Engineer: The target is a Retrotrans_gag domain-containing protein from Anopheles, possibly just one domain of it: MGPELNNAFKFLVTPKQPEEIPYEDLRKTLENHFDRKKNKFVESVKFRNIVQQKGETIAQFVLRLKQGAAYCEYETFLDRMLIEQMLHGMEARDICDEIIAKNPSTFKEAFDIALALEATRNT

The starting design is an 89-residue minibinder: SKFIIYIPDGGELWISREGSNINVRLLIEDGKIRVEVYDLSDTENLGVPKYEKIIDSKEKINEVVNLVKELLLKSKDVKEFVKLFIKSQ

Where does it sit?

Analyst: The structures, and every change in binding, are computed predictions rather than measurements. The binder's first strand pairs with the target strand at F11. Its sheet and loops cover a target helix carrying A59, Q60, L63, R64 and Q67, and reach F111 and L115. The binder's helix and nearby residues meet another target helix, around Y23, R27 and L30. Each step tests a swap in the binder against the parent sequence, the best design so far.

Engineer: Would ordering K58F give me a better binder than I have now?

Analyst: No, an equivalent one is predicted. This loop lysine forms a salt bridge with target E31. Phenylalanine instead packs against target R27, L30 and E31, perhaps making up for the lost charge pair. K58 stays.

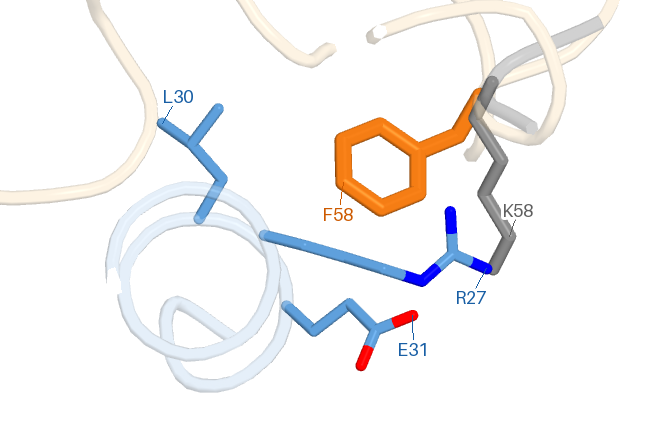
K58F beside target R27, L30 and E31, with the old side chain gray, the new one orange and target residues blue. Throughout, dashed lines are the polar contacts of just the one model drawn; the text counts only contacts that most of the models share.

Engineer: Does L46V make the binder stickier?

Analyst: No, it is modelled as about equally sticky. The shorter side chain no longer reaches target A59 but keeps V62, L63 and F111, which seems to be enough hydrophobic contact for this loop. L46 stays.

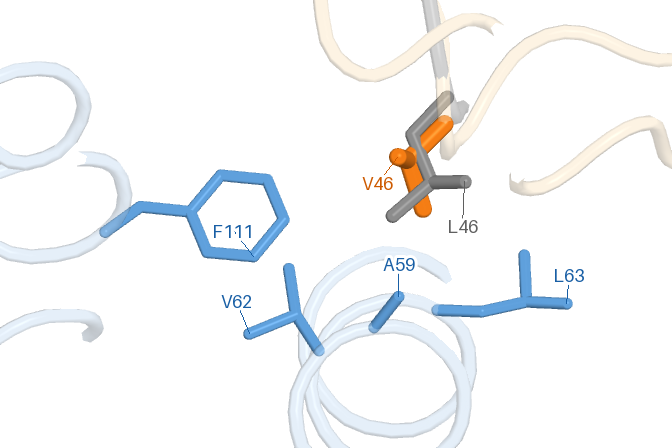
L46V with target A59, V62, L63 and F111.

Engineer: Would the E36K variant bind less well than the parent sequence?

Analyst: Yes, far less well by prediction, so it is dropped. E36, on the fourth strand, only grazes target Q67, yet lysine leaves no reliable placement for the binder. So faint a contact does not explain that, though the charge reversal may.

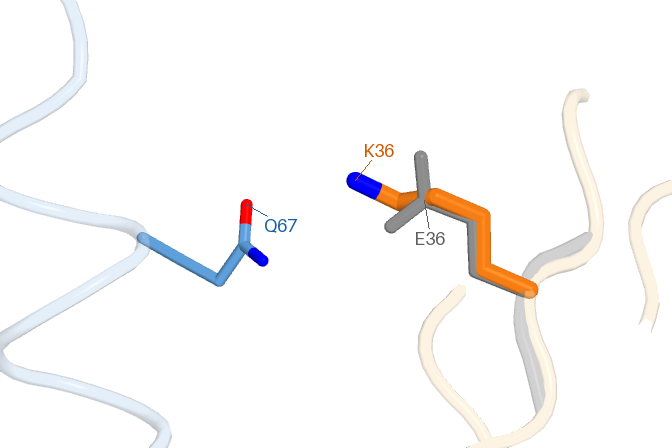
E36K laid onto the parent's pose, near target Q67.

Engineer: Is it correct to say that F3L outperforms the parent sequence?

Analyst: No, predicted binding is on par. F3, on the first strand, rests against target P18. Leucine moves to target V13, adding a backbone hydrogen bond there, while binder L27 leaves target F34. The trade looks even, and F3 stays.

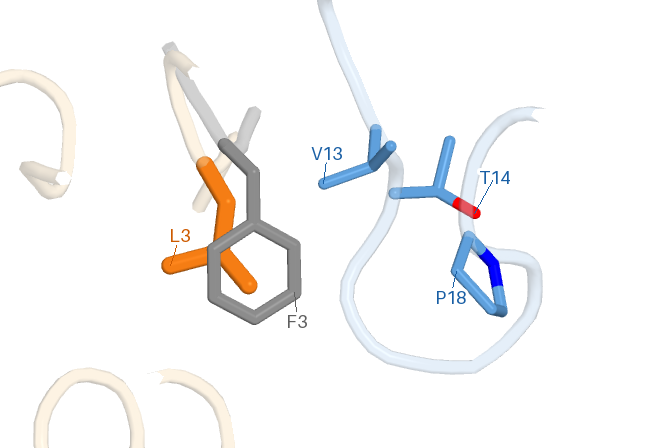
F3L with target V13, T14 and P18.

Engineer: How would L40R change engagement with the target?

Analyst: It greatly weakens predicted engagement. This loop leucine lies against target A59, Q60 and L63, and with arginine no convincing complex emerges. A long, charged side chain probably suits that largely nonpolar patch poorly. L40 stays.

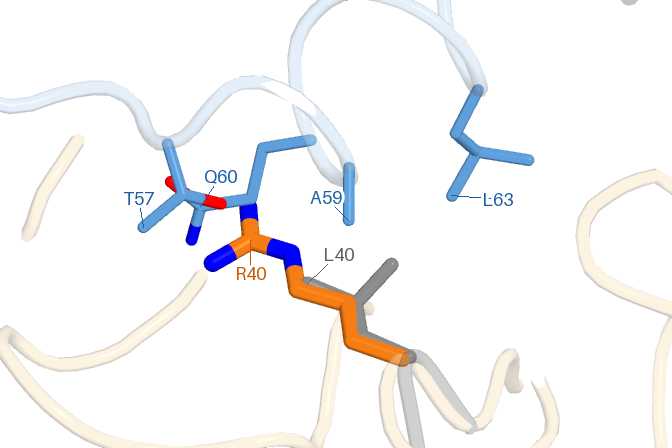
L40R laid onto the parent's pose, by target A59, Q60 and L63.

Engineer: How would you characterise the impact of Y6I on the bound state?

Analyst: The modelled bound state is stabilised, and Y6I enters the parent sequence. Both side chains pack on target Q53 and E56 from the first strand, but the binder shifts. Its P8 gains target R64, its L27 leaves target F34, and its R25 and Y38 lose hydrogen bonds to target Q67. A compact, strand-favoring isoleucine may seat the sheet better, though the contacts alone do not show why.

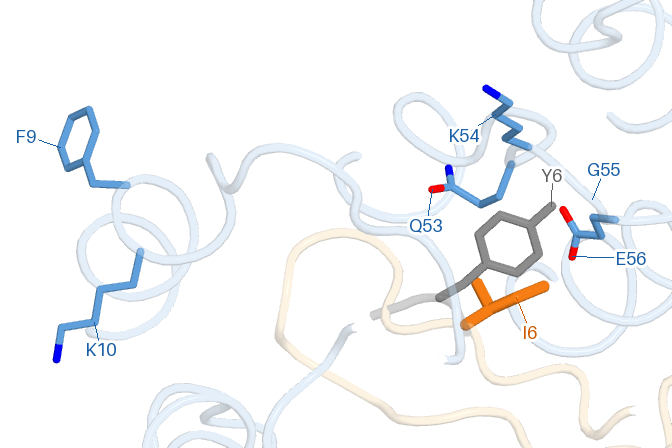
Y6I with target Q53, G55 and E56.

Engineer: Would Y38L be a better binder to order?

Analyst: No, it is expected to be much worse. Y38, on the fourth strand, covers target L63 and Q67, and leucine gives no dependable pose. Hydrophobicity alone seems insufficient, so the ring's size or shape may matter. Y38 stays.

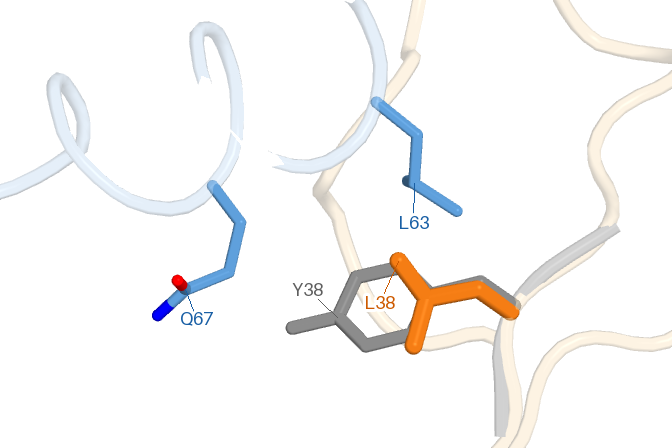
Y38L laid onto the parent's pose, against target L63 and Q67.

Engineer: Is the binder stickier with E36D?

Analyst: No, about equally sticky in the prediction, so E36 stays. The pose shifts, and aspartate gives up even the faint touch on target Q67. Together with the lysine result, that suggests charge matters more here than reach.

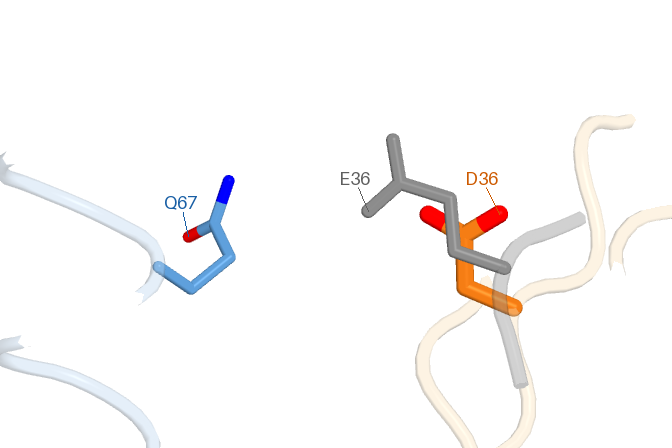
E36D near target Q67.

Engineer: Would I6K bind less well than the parent sequence?

Analyst: Yes, the predicted loss is large. Isoleucine's packing on target Q53 and E56 gives way to contact with F11 and a salt bridge to E56, but the lysine also approaches the positive R64. The binder shifts, regaining its hydrogen bonds to target Q67 and losing the one from S16 to target Q60. Repulsion and lost packing plausibly outweigh the gains. I6 stays.

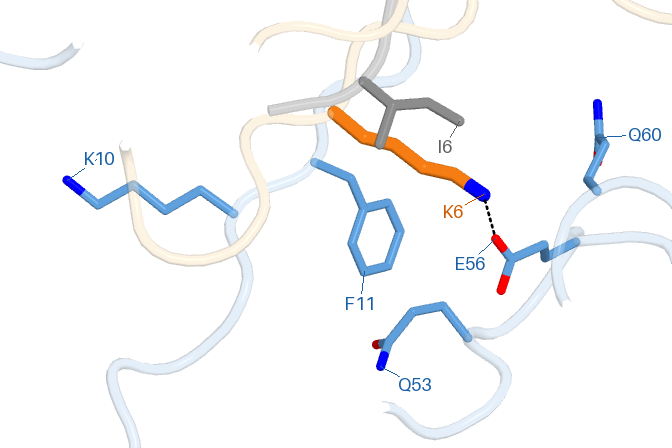
I6K with target F11, Q53, E56 and Q60.

Engineer: Is it fair to say I5F outperforms the parent sequence?

Analyst: No, the two are computed to be on par. I5, on the first strand, has no consistent target contact in this parent. Phenylalanine reaches target P18, E19 and I21, but the pose moves and binder L46 loses target V62 and L63, perhaps cancelling the benefit. I5 stays.

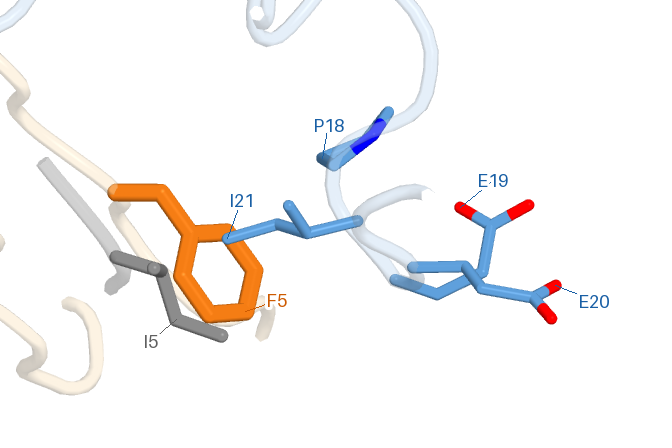
I5F with target P18, E19 and I21.

Engineer: What does L40K do to engagement?

Analyst: Predicted engagement falls sharply. Leucine here packs on target A59 and L63, whereas lysine, like arginine, yields no trustworthy complex. This patch appears to reject long, positive side chains, and L40 stays.

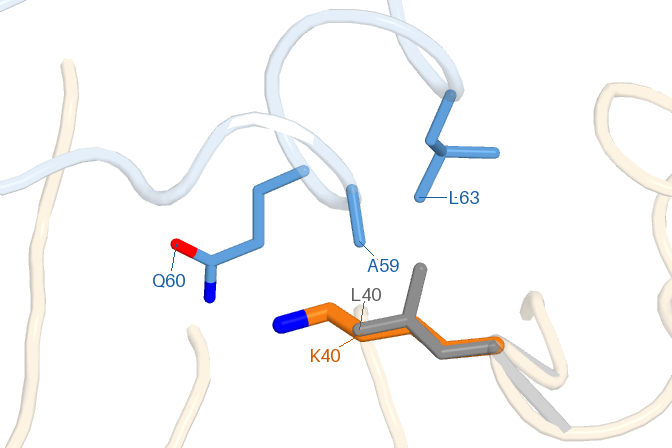
L40K laid onto the parent's pose, by target A59, Q60 and L63.

Engineer: How does E36K affect the bound state now that the parent carries Y6I?

Analyst: The modelled bound state is again strongly destabilised. Glutamate still just brushes target Q67, and lysine leaves the binder's position uncertain. Target R64 and K66 lie on that same helix, so repulsion is conceivable, but no contact demonstrates it. E36 stays.

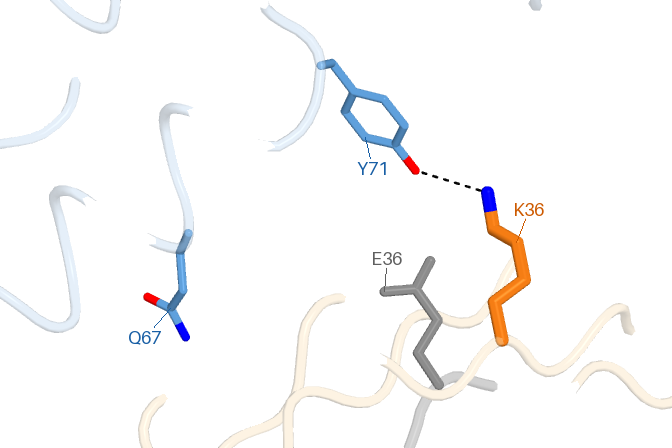
E36K near target Q67 and Y71.

Engineer: Would ordering G11M get me a better binder?

Analyst: No, a comparable one is expected. This second-strand glycine hardly meets target F11 and L30. Methionine finds target H33 as the pose shifts, so there seems to be room for bulk but little reward. G11 stays.

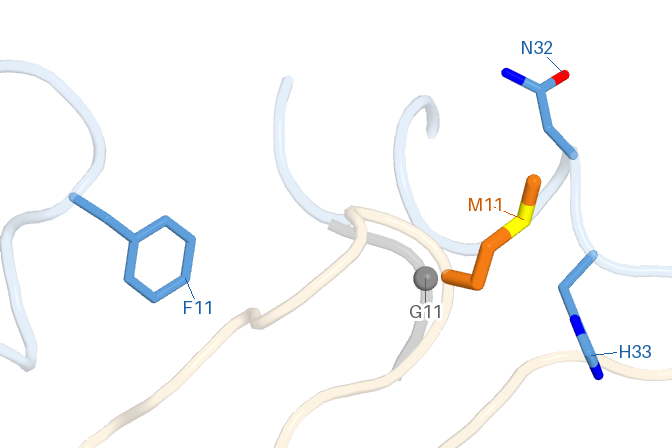
G11M with target F11, N32 and H33.

Engineer: Does P8S make it stickier?

Analyst: Yes, it is predicted to be stickier, and P8S is carried forward. Proline, on the first strand, packs on target R64, while serine holds no steady contact. The binder resettles: its I6 takes over target R64, and its L27 and E29 meet target F34, although its Y38 loses packing on target Q67 and its L40 on target L63. Removing proline's backbone constraint may let neighbouring residues fit better.

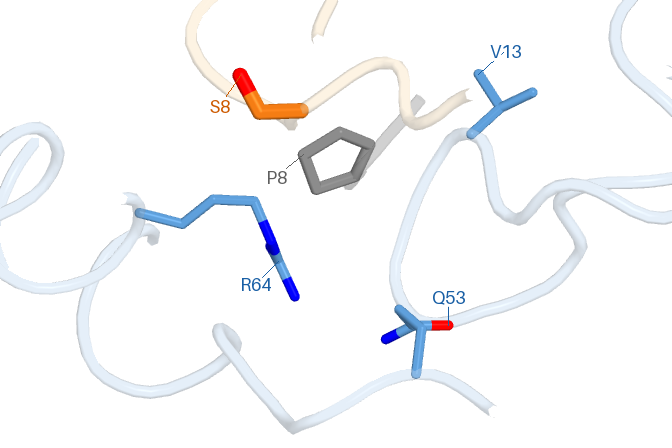
P8S with target V13, Q53 and R64.

Engineer: Would W14N bind less well than the parent sequence?

Analyst: No, it is predicted to bind better, and W14N joins the parent. Tryptophan spreads from the second strand over target L63, R64 and Q67. Asparagine instead hydrogen-bonds to Q67, which loses its bonds to binder Y38 and the G47 backbone. A small amide may suit this partly polar surface better than a bulky ring.

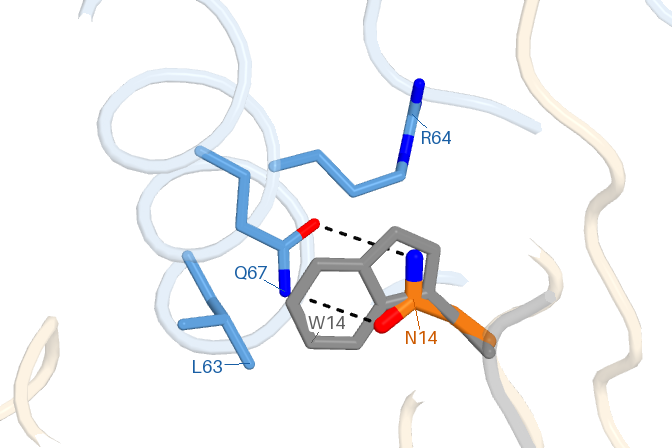
W14N with target L63, R64 and Q67.

Engineer: Can I say that N23Q outperforms the parent sequence?

Analyst: No, it underperforms in the prediction. Both amides pack on target L63 from the third strand, but with glutamine, binder I6 loses target E56. The extra length may nudge the sheet out of place. N23 stays.

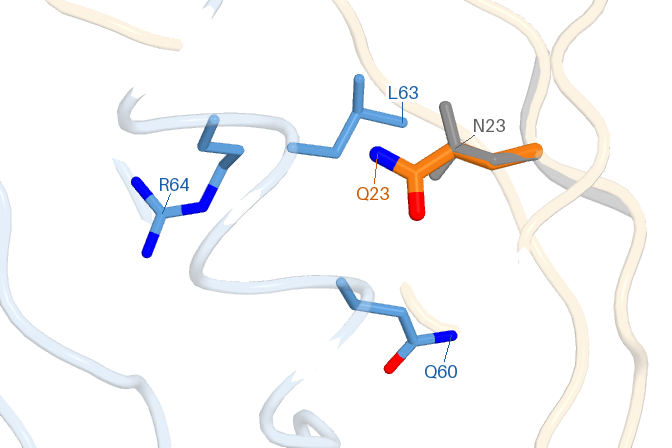
N23Q with target Q60, L63 and R64.

Engineer: How would F3E change engagement?

Analyst: It weakens modelled engagement. F3 has no lasting contact by now, and glutamate picks up target L12. However, binder I6 loses target Q53, E56 and R64, with binder I7 taking the latter two. Leucine was tolerated in an earlier parent, so a charge here may upset the strand's alignment. F3 stays.

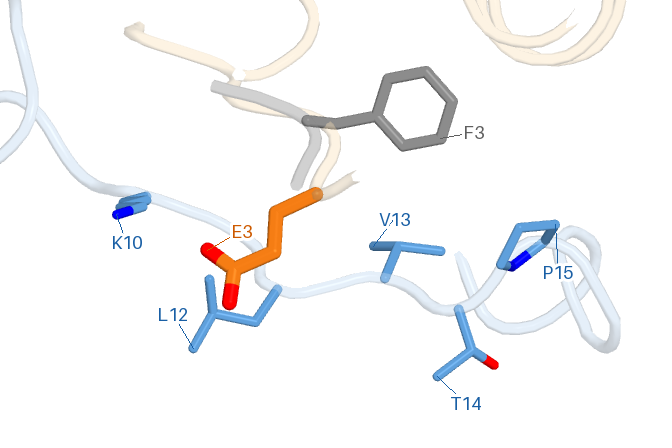
F3E with target K10, L12 and V13.

Engineer: What is the impact of K2P on the bound state?

Analyst: The computed bound state is essentially unaltered. Neither residue keeps a target contact from this loop at the start of the chain, which probably explains the indifference. K2 stays.

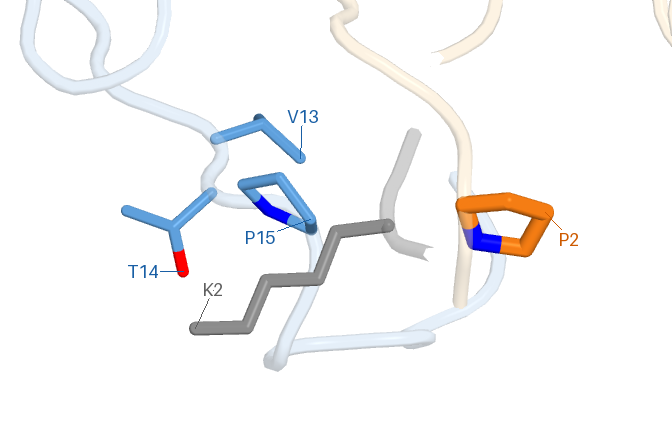
K2P near target V13, T14 and P15.

Engineer: Would ordering I5M give me a better binder?

Analyst: No, an equivalent one is predicted. Isoleucine now packs on target V13, and methionine exchanges that for F11, while binder E44 adds packing on target K108. One hydrophobic contact seems as good as the other, so I5 stays.

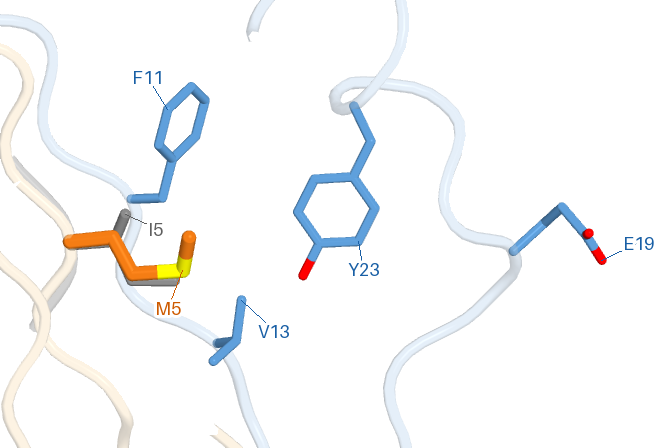
I5M with target F11, V13, E19 and Y23.

Engineer: Which design comes out best overall?

Analyst: Y6I/P8S/W14N, which has a confidently modelled interface and is predicted to bind far better than the start: SKFIIIISDGGELNISREGSNINVRLLIEDGKIRVEVYDLSDTENLGVPKYEKIIDSKEKINEVVNLVKELLLKSKDVKEFVKLFIKSQ

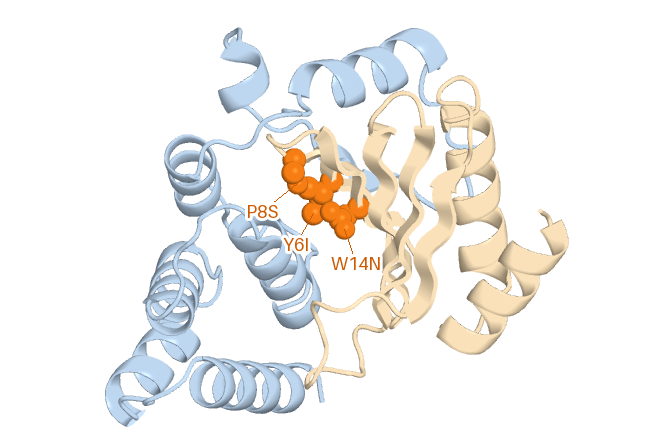
The final complex, with the target pale blue, the binder pale orange and side chains that differ from the start as orange spheres.

Engineer: So what does this target want from a binder?

Analyst: The predictions favor nonpolar cover around target A59, V62, L63 and F111, supplied by the binder's aromatic Y38, its L40, and leucine or valine at 46. Alongside that, they favor short amides: binder N14 bonding to target Q67, and binder N23 against target L63. On the first strand, they prefer isoleucine at 6, against target Q53, E56 and R64, and serine over proline at 8.

Binder I28 and I61 also pack around target R27 and L30, and binder S16 bonds to target Q60, though no swap tests them. Binder positions 2, 5, 11 and 58 tolerate the replacements tried.

The predictions favor keeping an acid at binder position 36, and avoiding lysine at 6, 36 or 40, arginine at 40, leucine at 38, glutamine at 23 and glutamate at 3. A new salt bridge or a larger side chain is no guarantee of better predicted binding, and how the whole sheet settles appears to matter more.